A binder at this site on cobalt-precorrin 5A hydrolase from Nocardia had to cover a largely nonpolar patch rich in small side chains, satisfy the exposed backbone of a strand, and accommodate charges of both signs nearby. A series of nanobody designs was compared on this surface, each against the parent sequence, meaning the best design up to that point. All structures and effects on binding were computed, and none was measured.

Target sequence: MTDSRASLDRVAVGIGLRPGTTADRIVRAVEEVVGQYRIACLATLDTRAAEPEVRAAAAILGVALLGFTAEELSAVEVAHSSPRTESAVGTPSVAESAALLAGNGESVCGRTIVDGIVVAVAYADPI

Starting nanobody: EVQLVESGGGLVQPGGSLTLSCAASGSTDGIFKMAWYRQAPGKKRELVAEIGLLGRTYYMDSVKGRFTISRDNAKNSVYLQMNSLRAEDTAVYYCAAFQQLSLRHAIEHWGQGTLVTVSS

The predicted pose of the binder on its target:
């Protein structure tokens, strides 16, 4: 019952991570969050996208790697319909902003933290 | 500039097999994914199968178990083995290559297409 065409939609995956995070950890974190969606691209801050391990993760996943400047990421408005118990959540994370910029603007999953890696998912196909 | 050259299309009986080939030439650095799409008359182009640089594959449901995509990275070539062909597989098959030129610049390349006709 979960094999509808919607489960095969392409997604843009945004990530936030510390410098030096290994490609294997990135791939595992991304795959854990994405499930059965097809991955259209991996996206993050441009300085992280330049790191060899991040480039290797994109190669392992078989996807394009997009890098956005801090200015581009800060300009993204991210709607959070679910209030957090810590009302102090301010600006969107790099992962959330990168996913929305690389995708079509519609979130699948706002943010999830796996092994210290922040992962966010947005639909990639045009509405 | 990337050029894609498809071959292997033709007329085949139901239940038969064909192998499609596509070779990428030119400035091929940065190609991270290659794919086969098809378009039957009056229908939208649809993804058939795709394969990433390190061999990760995806197939549309109607071809799973019958079609196999593979690639030869040294030749920048992709192949589609089509078995157990059916009339509904009749279409123009297009090779596509997806190339990352920079962190902000990716482009799609498309072949001219090769006709596959499945008819008794």
């Amino acid at each position: 019952m979960t094999d509808s065409r919607a489960s095969l939609d392409r997604v843009a995956v945004g990530i936030g991570l510390r410098p030096g995070t290994t490609a294997d950890r990135i791939v595992r974190a991304v795959e854990e969050v994405v499930g059965q969606y097809r991955i259209a691209c991996l996206a993050t801050l441009d300085t992280r996208a330049a790191e060899p391990e991040v480039r290797a993760a994109a190669a392992i996943l078989g996807v394009a790697l997009l890098g956005f400047t801090a200015e581009e990421l800060s300009a993204v408005e991210v709607a959070h319909s679910s209030p957090r118990t810590e009302s102090a959540v301010g600006t969107p994370s790099v992962a959330e902003s990168a996913a929305l910029l690389a995708g079509n603007g519609e979130s699948v999953c706002g943010r999830t933290i796996v092994d210290g890696i922040v992962v966010a998912v947005a639909y990639a196909d045009p509405i | 500039e990337v050029q894609l050259v498809e071959s292997g299309g033709g007329l085949v009986q139901p239940g038969g097999s064909l192998t499609l080939s596509c070779a990428a030439s030119g400035s091929t650095d940065g190609i991270f994914k290659m794919a086969w799409y098809r378009q039957a008359p009056g229908k939208k182009r649809e993804l058939v199968a795709e394969i990433g640089l390190l061999g990760r594959t995806y197939y549309m449901d109607s071809v799973k178990g019958r079609f196999t995509i593979s690639r030869d990275n040294a030749k920048n070539s992709v192949y589609l083995q089509m078995n157990s062909l059916r009339a509904e597989d009749t279409a123009v098959y297009y090779c596509a290559a997806f190339q990352q030129l920079s962190l902000r610049h990716a482009i799609e390349h498309w072949g001219q297409g090769t006709l596959v006709t499945v008819s008794s």

Residues were numbered sequentially along each chain, without an antibody numbering scheme. In the starting model, CDR1 placed Phe32 on target Val63 and Ala64, and Lys33 near the like charges of target Arg10 and Arg38. In CDR2, Leu54 lay against target Ala59 and Ile60, while Glu50 and Arg56 formed salt bridges with target Arg38 and Glu31, respectively. CDR3 followed the target strand from Leu65 to Phe68.

The substitution L54I was predicted to be harmful. Binder Leu54 had rested on the target helix at Ala59 and Ile60, whereas the isoleucine design could not be placed reliably. Because the two side chains are isomers, the result suggested that shape mattered here, with branching next to the backbone perhaps fitting less well.

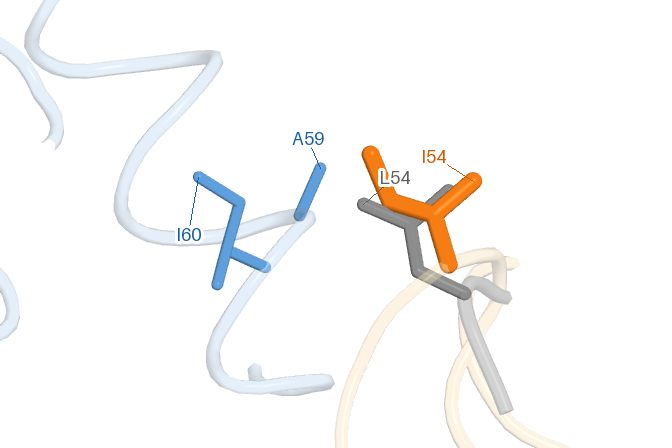
L54I is shown with the old side chain in gray, the new one in orange, and target Ala59 and Ile60 in blue. In every panel, a dashed line is a polar contact in that particular model; a bond that most other predictions lack is treated as absent in the text.

F32S+L54M+Q100A was computed to be unfavorable and gave no dependable binding geometry. It removed the binder's aromatic cover from target Val63 and Ala64, altered the contact with Ala59 and Ile60, and truncated a glutamine that had hydrogen-bonded to the target Leu65 backbone. Lost packing was a plausible cause, but the individual effects were not separable.

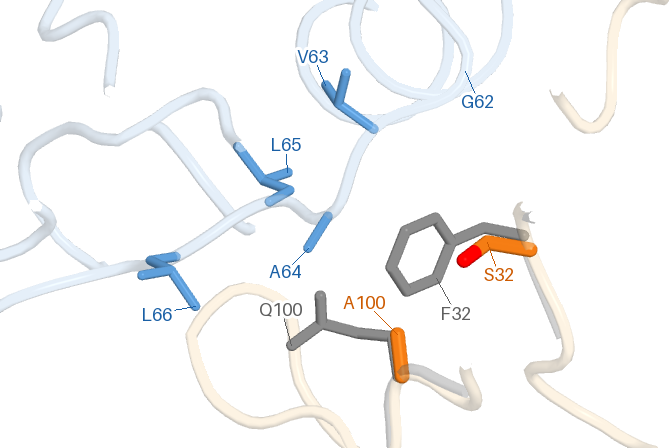
F32S and Q100A are overlaid on the parent pose beside target Gly62 through Leu66.

On its own, F32Y was predicted to be harmful. The binder's phenylalanine had covered target Val63 and Ala64, and with tyrosine the complex became uncertain. An added hydroxyl can be costly beside nonpolar residues, although no modelled contact established that explanation.

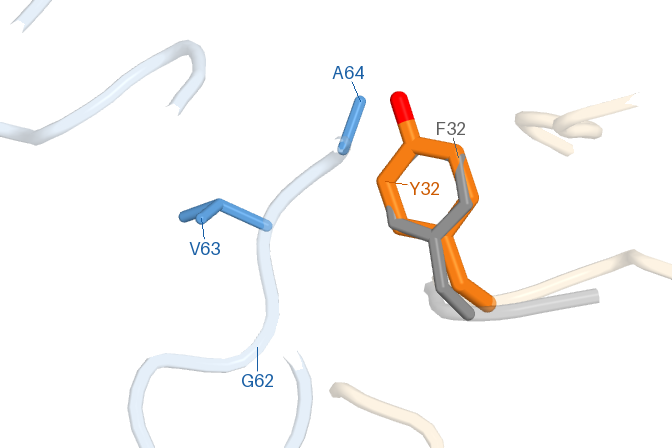
F32Y is shown beside target Gly62, Val63 and Ala64.

The L103Y design was computed to be unfavorable. Binder Leu103 had contacted target Ala49 and Leu65 while forming a main-chain hydrogen bond with Gly67. No reliable arrangement emerged for tyrosine, whose long, polar-tipped side chain may have suited this nonpolar spot poorly.

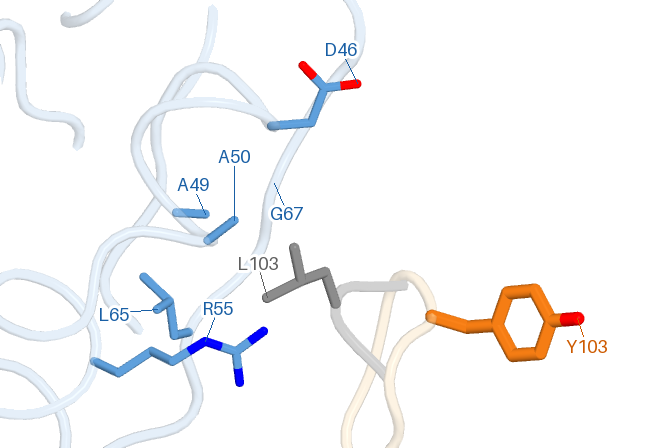
L103Y is overlaid on the parent pose near target Asp46, Ala49, Leu65 and Gly67.

G52H was predicted to be harmless but offered no clear gain, so it was not retained. Binder Gly52 had only grazed target Gly62, whereas histidine lay against it and the nanobody shifted. Binder Arg56 gained a hydrogen bond to the target Ile60 backbone, binder Glu108 paired with target Arg10, and binder Lys33 escaped its like-charge neighbors. Binder Leu54, however, lost target Ala59, and these changes may have offset one another.

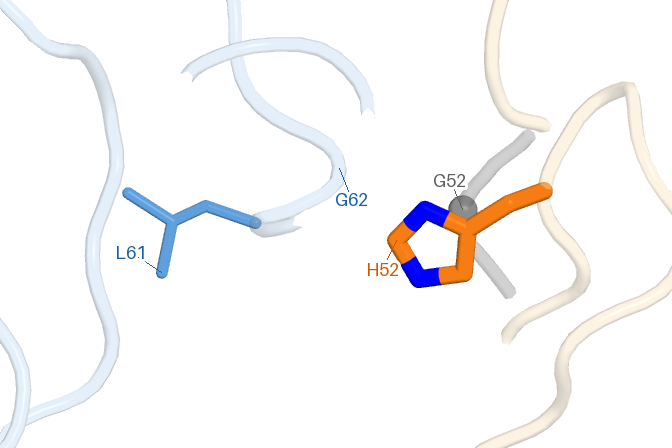
G52H is shown next to target Leu61 and Gly62.

Combining F32W+L103Y was computed to be unfavorable. Both substitutions enlarged binder side chains that already met the target, at Val63 and Ala64 and at Ala49 and Leu65, respectively, and no convincing complex resulted. Since L103Y had been harmful alone, the design said little about tryptophan.

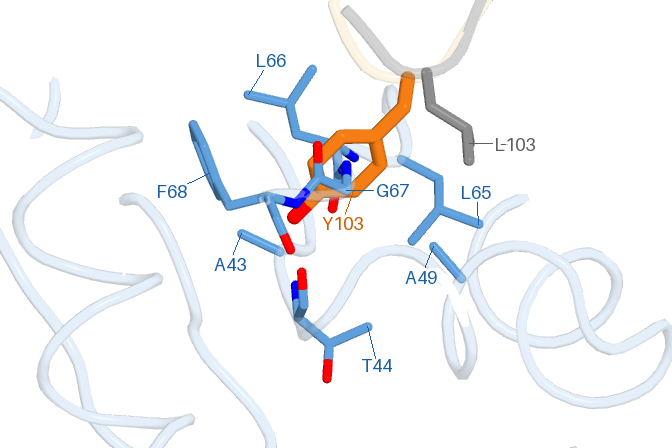
L103Y is superimposed on the parent pose near target Ala49 and Leu65 through Phe68.

L54Y+Y58L+R104I was predicted to be harmful and left the binding mode unresolved. In the parent sequence, Leu54 had met target Ala59 and Ile60, Tyr58 had leaned on target Arg38, and Arg104 had contacted target Phe68 while pairing with Glu72. Isoleucine could not keep that salt bridge, although any of the substitutions might have contributed.

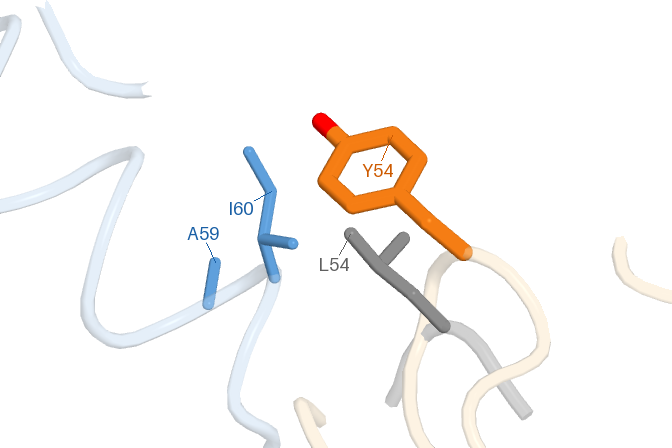
L54Y is shown against target Ala59 and Ile60.

The pair G52A+R104L was computed to be unfavorable. It added a methyl group where the binder skimmed target Gly62 and removed the positive charge facing target Glu72. Loss of that ion pair was a reasonable explanation, but the design had no trustworthy placement with which to check it.

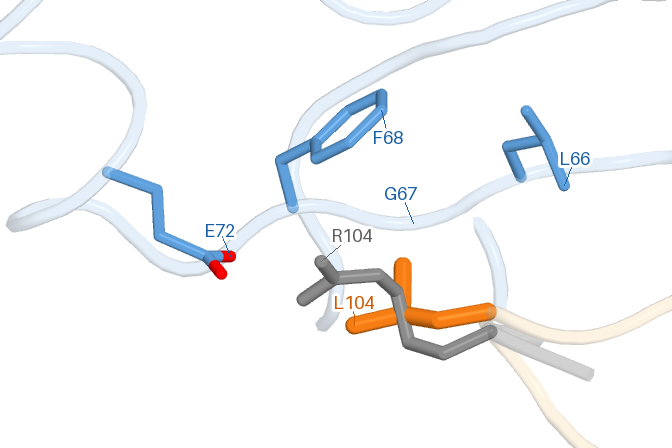
R104L is overlaid on the parent pose with target Leu66, Gly67, Phe68 and Glu72.

S102G+L103F was predicted to be harmful. Binder Ser102 had made no consistent target contact, while Leu103 had engaged target Ala49, Leu65 and Gly67. Glycine may have loosened the loop as its neighbor grew, but the model was too uncertain to assign a cause.

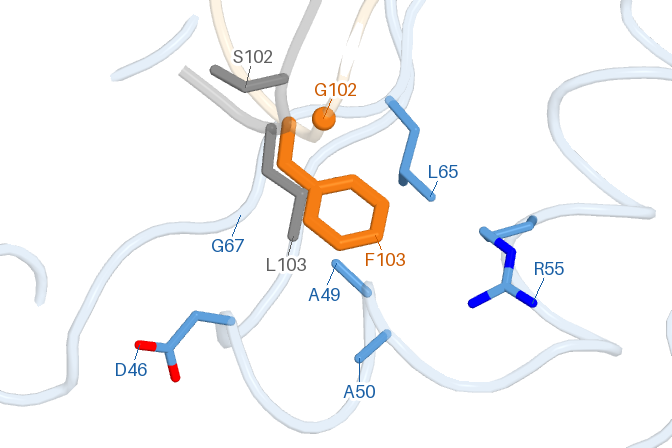
L103F and S102G are shown near target Ala49, Ala50, Leu65 and Gly67.

The substitution L53I was predicted to be strongly helpful, and this design replaced the start as the parent sequence. Binder Leu53 had lacked a persistent contact, whereas Ile53 settled against target Ala59. Branching near the backbone probably put nonpolar bulk within reach of this small helical residue, extending the patch formed by binder Leu54.

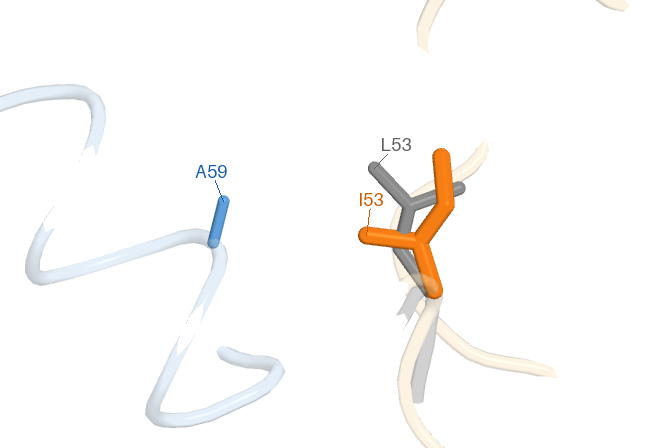
L53I is shown beside target Ala59.

On that background, E50D+L103F+A106L was computed to be favorable, and all three substitutions were carried forward. The shorter binder Asp50 preserved the salt bridge with target Arg38. Binder Phe103 spread across target Ala49, Ala50, Leu65, Leu66 and Gly67, though without leucine's main-chain hydrogen bond. Binder Leu106 reached target Ala64, where alanine had made no stable contact. Broader nonpolar coverage could explain the gain, but no single substitution could be credited.

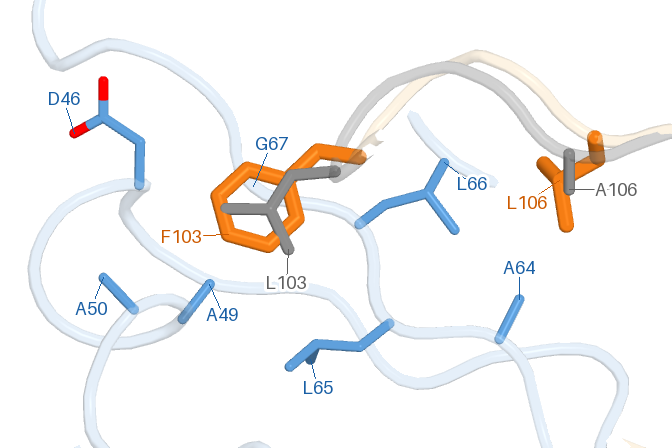
L103F and A106L are shown with target Ala49, Ala50 and Ala64 through Gly67.

K33R+G52K+R104M was predicted to be severely harmful, with no well-defined complex. It kept a positive charge near target Arg38, introduced another beside target Gly62, and removed the partner of target Glu72. A poorer charge match was a plausible reading, although crowding by the new lysine was also possible.

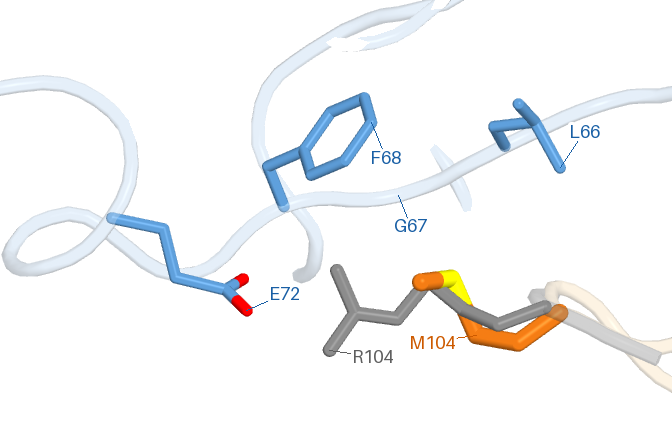
R104M is shown with target Leu66, Gly67, Phe68 and Glu72.

K33S was computed to be roughly neutral and was not kept. Serine removed the binder's positive charge near target Arg38 and only brushed Gly62, while the binder's framework Leu47 gained contact with target Arg38. The apparent repulsion from Lys33 therefore seemed to cost little.

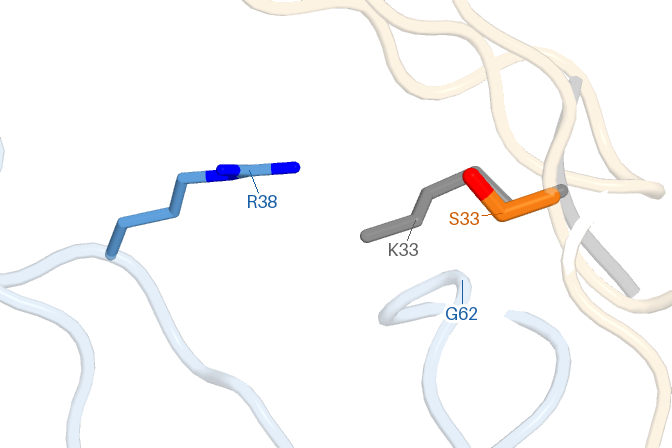
K33S is shown with target Arg38 and Gly62.

Together, F32Y+F103L were predicted to be helpful and entered the parent sequence. Binder Tyr32 kept the contacts with target Val63 and Ala64. The restored Leu103 gave up target Ala50 and Leu66 but recovered its main-chain hydrogen bond to Gly67, and binder Leu106 extended onto target Leu66. Better pairing with the strand may have outweighed the smaller side chain. Neither substitution was isolated on this background, however, and the contacts did not explain why Tyr32, harmful earlier, was now accommodated.

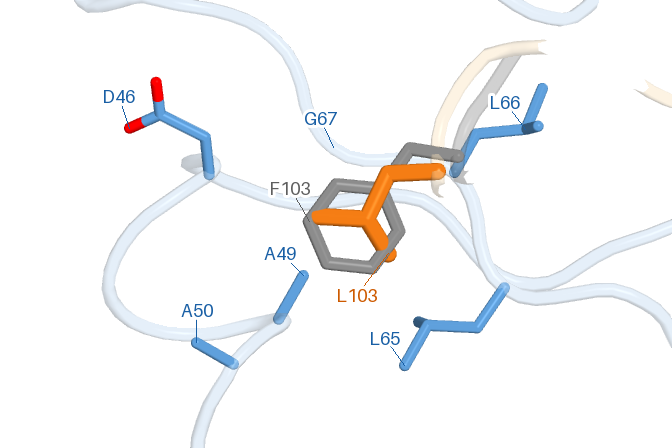
F103L is shown among target Ala49, Ala50 and Leu65 through Gly67.

The L54T design was computed to be unfavorable. Threonine retained leucine's contacts with target Ala59 and Ile60 and added a hydrogen bond to the Ala59 backbone, but binder Ile53 lost its hold on that residue. The new polar bond apparently did not repay the lost nonpolar packing.

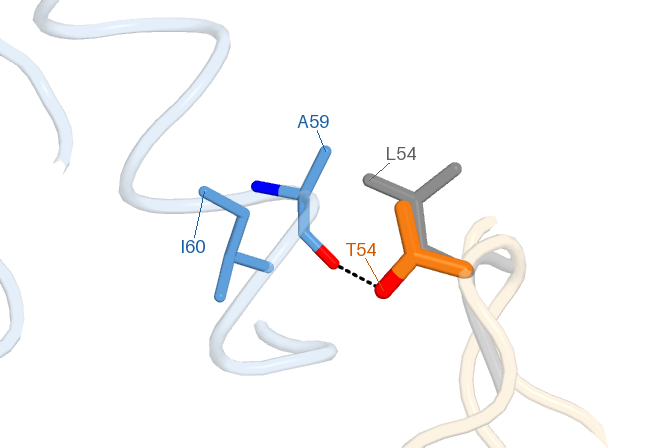
L54T is shown beside target Ala59 and Ile60.

I53V+R104H+L106D was predicted to be strongly harmful, and the nanobody could not be positioned with confidence. The design shortened the side chain on target Ala59, offered target Glu72 a mostly neutral histidine, and put a carboxylate where leucine had covered target Ala64 and Leu66. Each change could plausibly have eroded the interface.

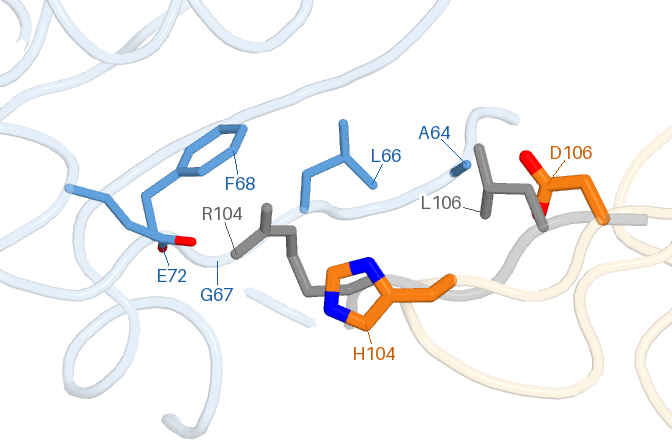
R104H and L106D are shown with target Ala64, Leu66, Gly67, Phe68 and Glu72.

The best design overall was the one produced by F32Y+F103L. It differed from the start by F32Y+E50D+L53I+A106L, was computed to be far more favorable, and had a confidently predicted interface.

Final nanobody: EVQLVESGGGLVQPGGSLTLSCAASGSTDGIYKMAWYRQAPGKKRELVADIGILGRTYYMDSVKGRFTISRDNAKNSVYLQMNSLRAEDTAVYYCAAFQQLSLRHLIEHWGQGTLVTVSS

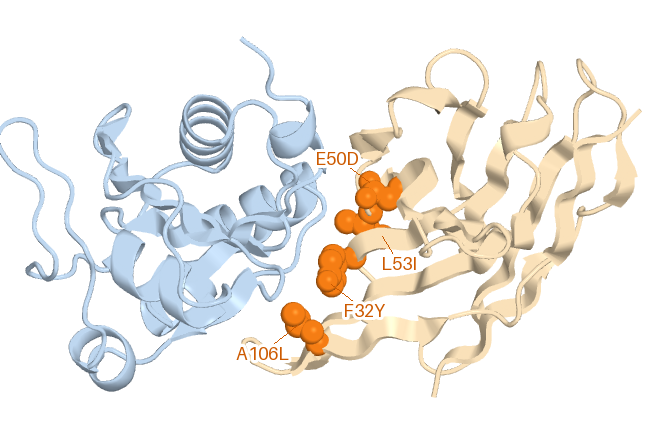
The whole final complex is shown with the target in pale blue, the binder in pale orange, and side chains that differ from the start as orange spheres.

Overall, the predictions favored closely fitted nonpolar side chains supported by backbone hydrogen bonds and salt bridges. Against target Ala59 and Ile60, they favored binder Ile53, the only isolated gain, next to Leu54. Target Val63 and Ala64 were covered by an aromatic ring at binder position 32, with tyrosine acceptable only in the later context. Along the target strand, the preferred binder used Gln100 and Leu103 to hydrogen-bond to the backbone of Leu65 and Gly67, and Leu106 to cover Ala64 and Leu66. Its Asp50, Arg56 and Arg104 complemented target Arg38, Glu31 and Glu72, respectively, while its Leu47 and Tyr58 also rested on Arg38.

The predictions tolerated serine at binder position 33 and histidine at 52, but disfavored the β-branched isoleucine and threonine at 54 and tyrosine at 103. They also argued against replacing binder Arg104 or placing an acid at 106, although those changes were seen only alongside other substitutions.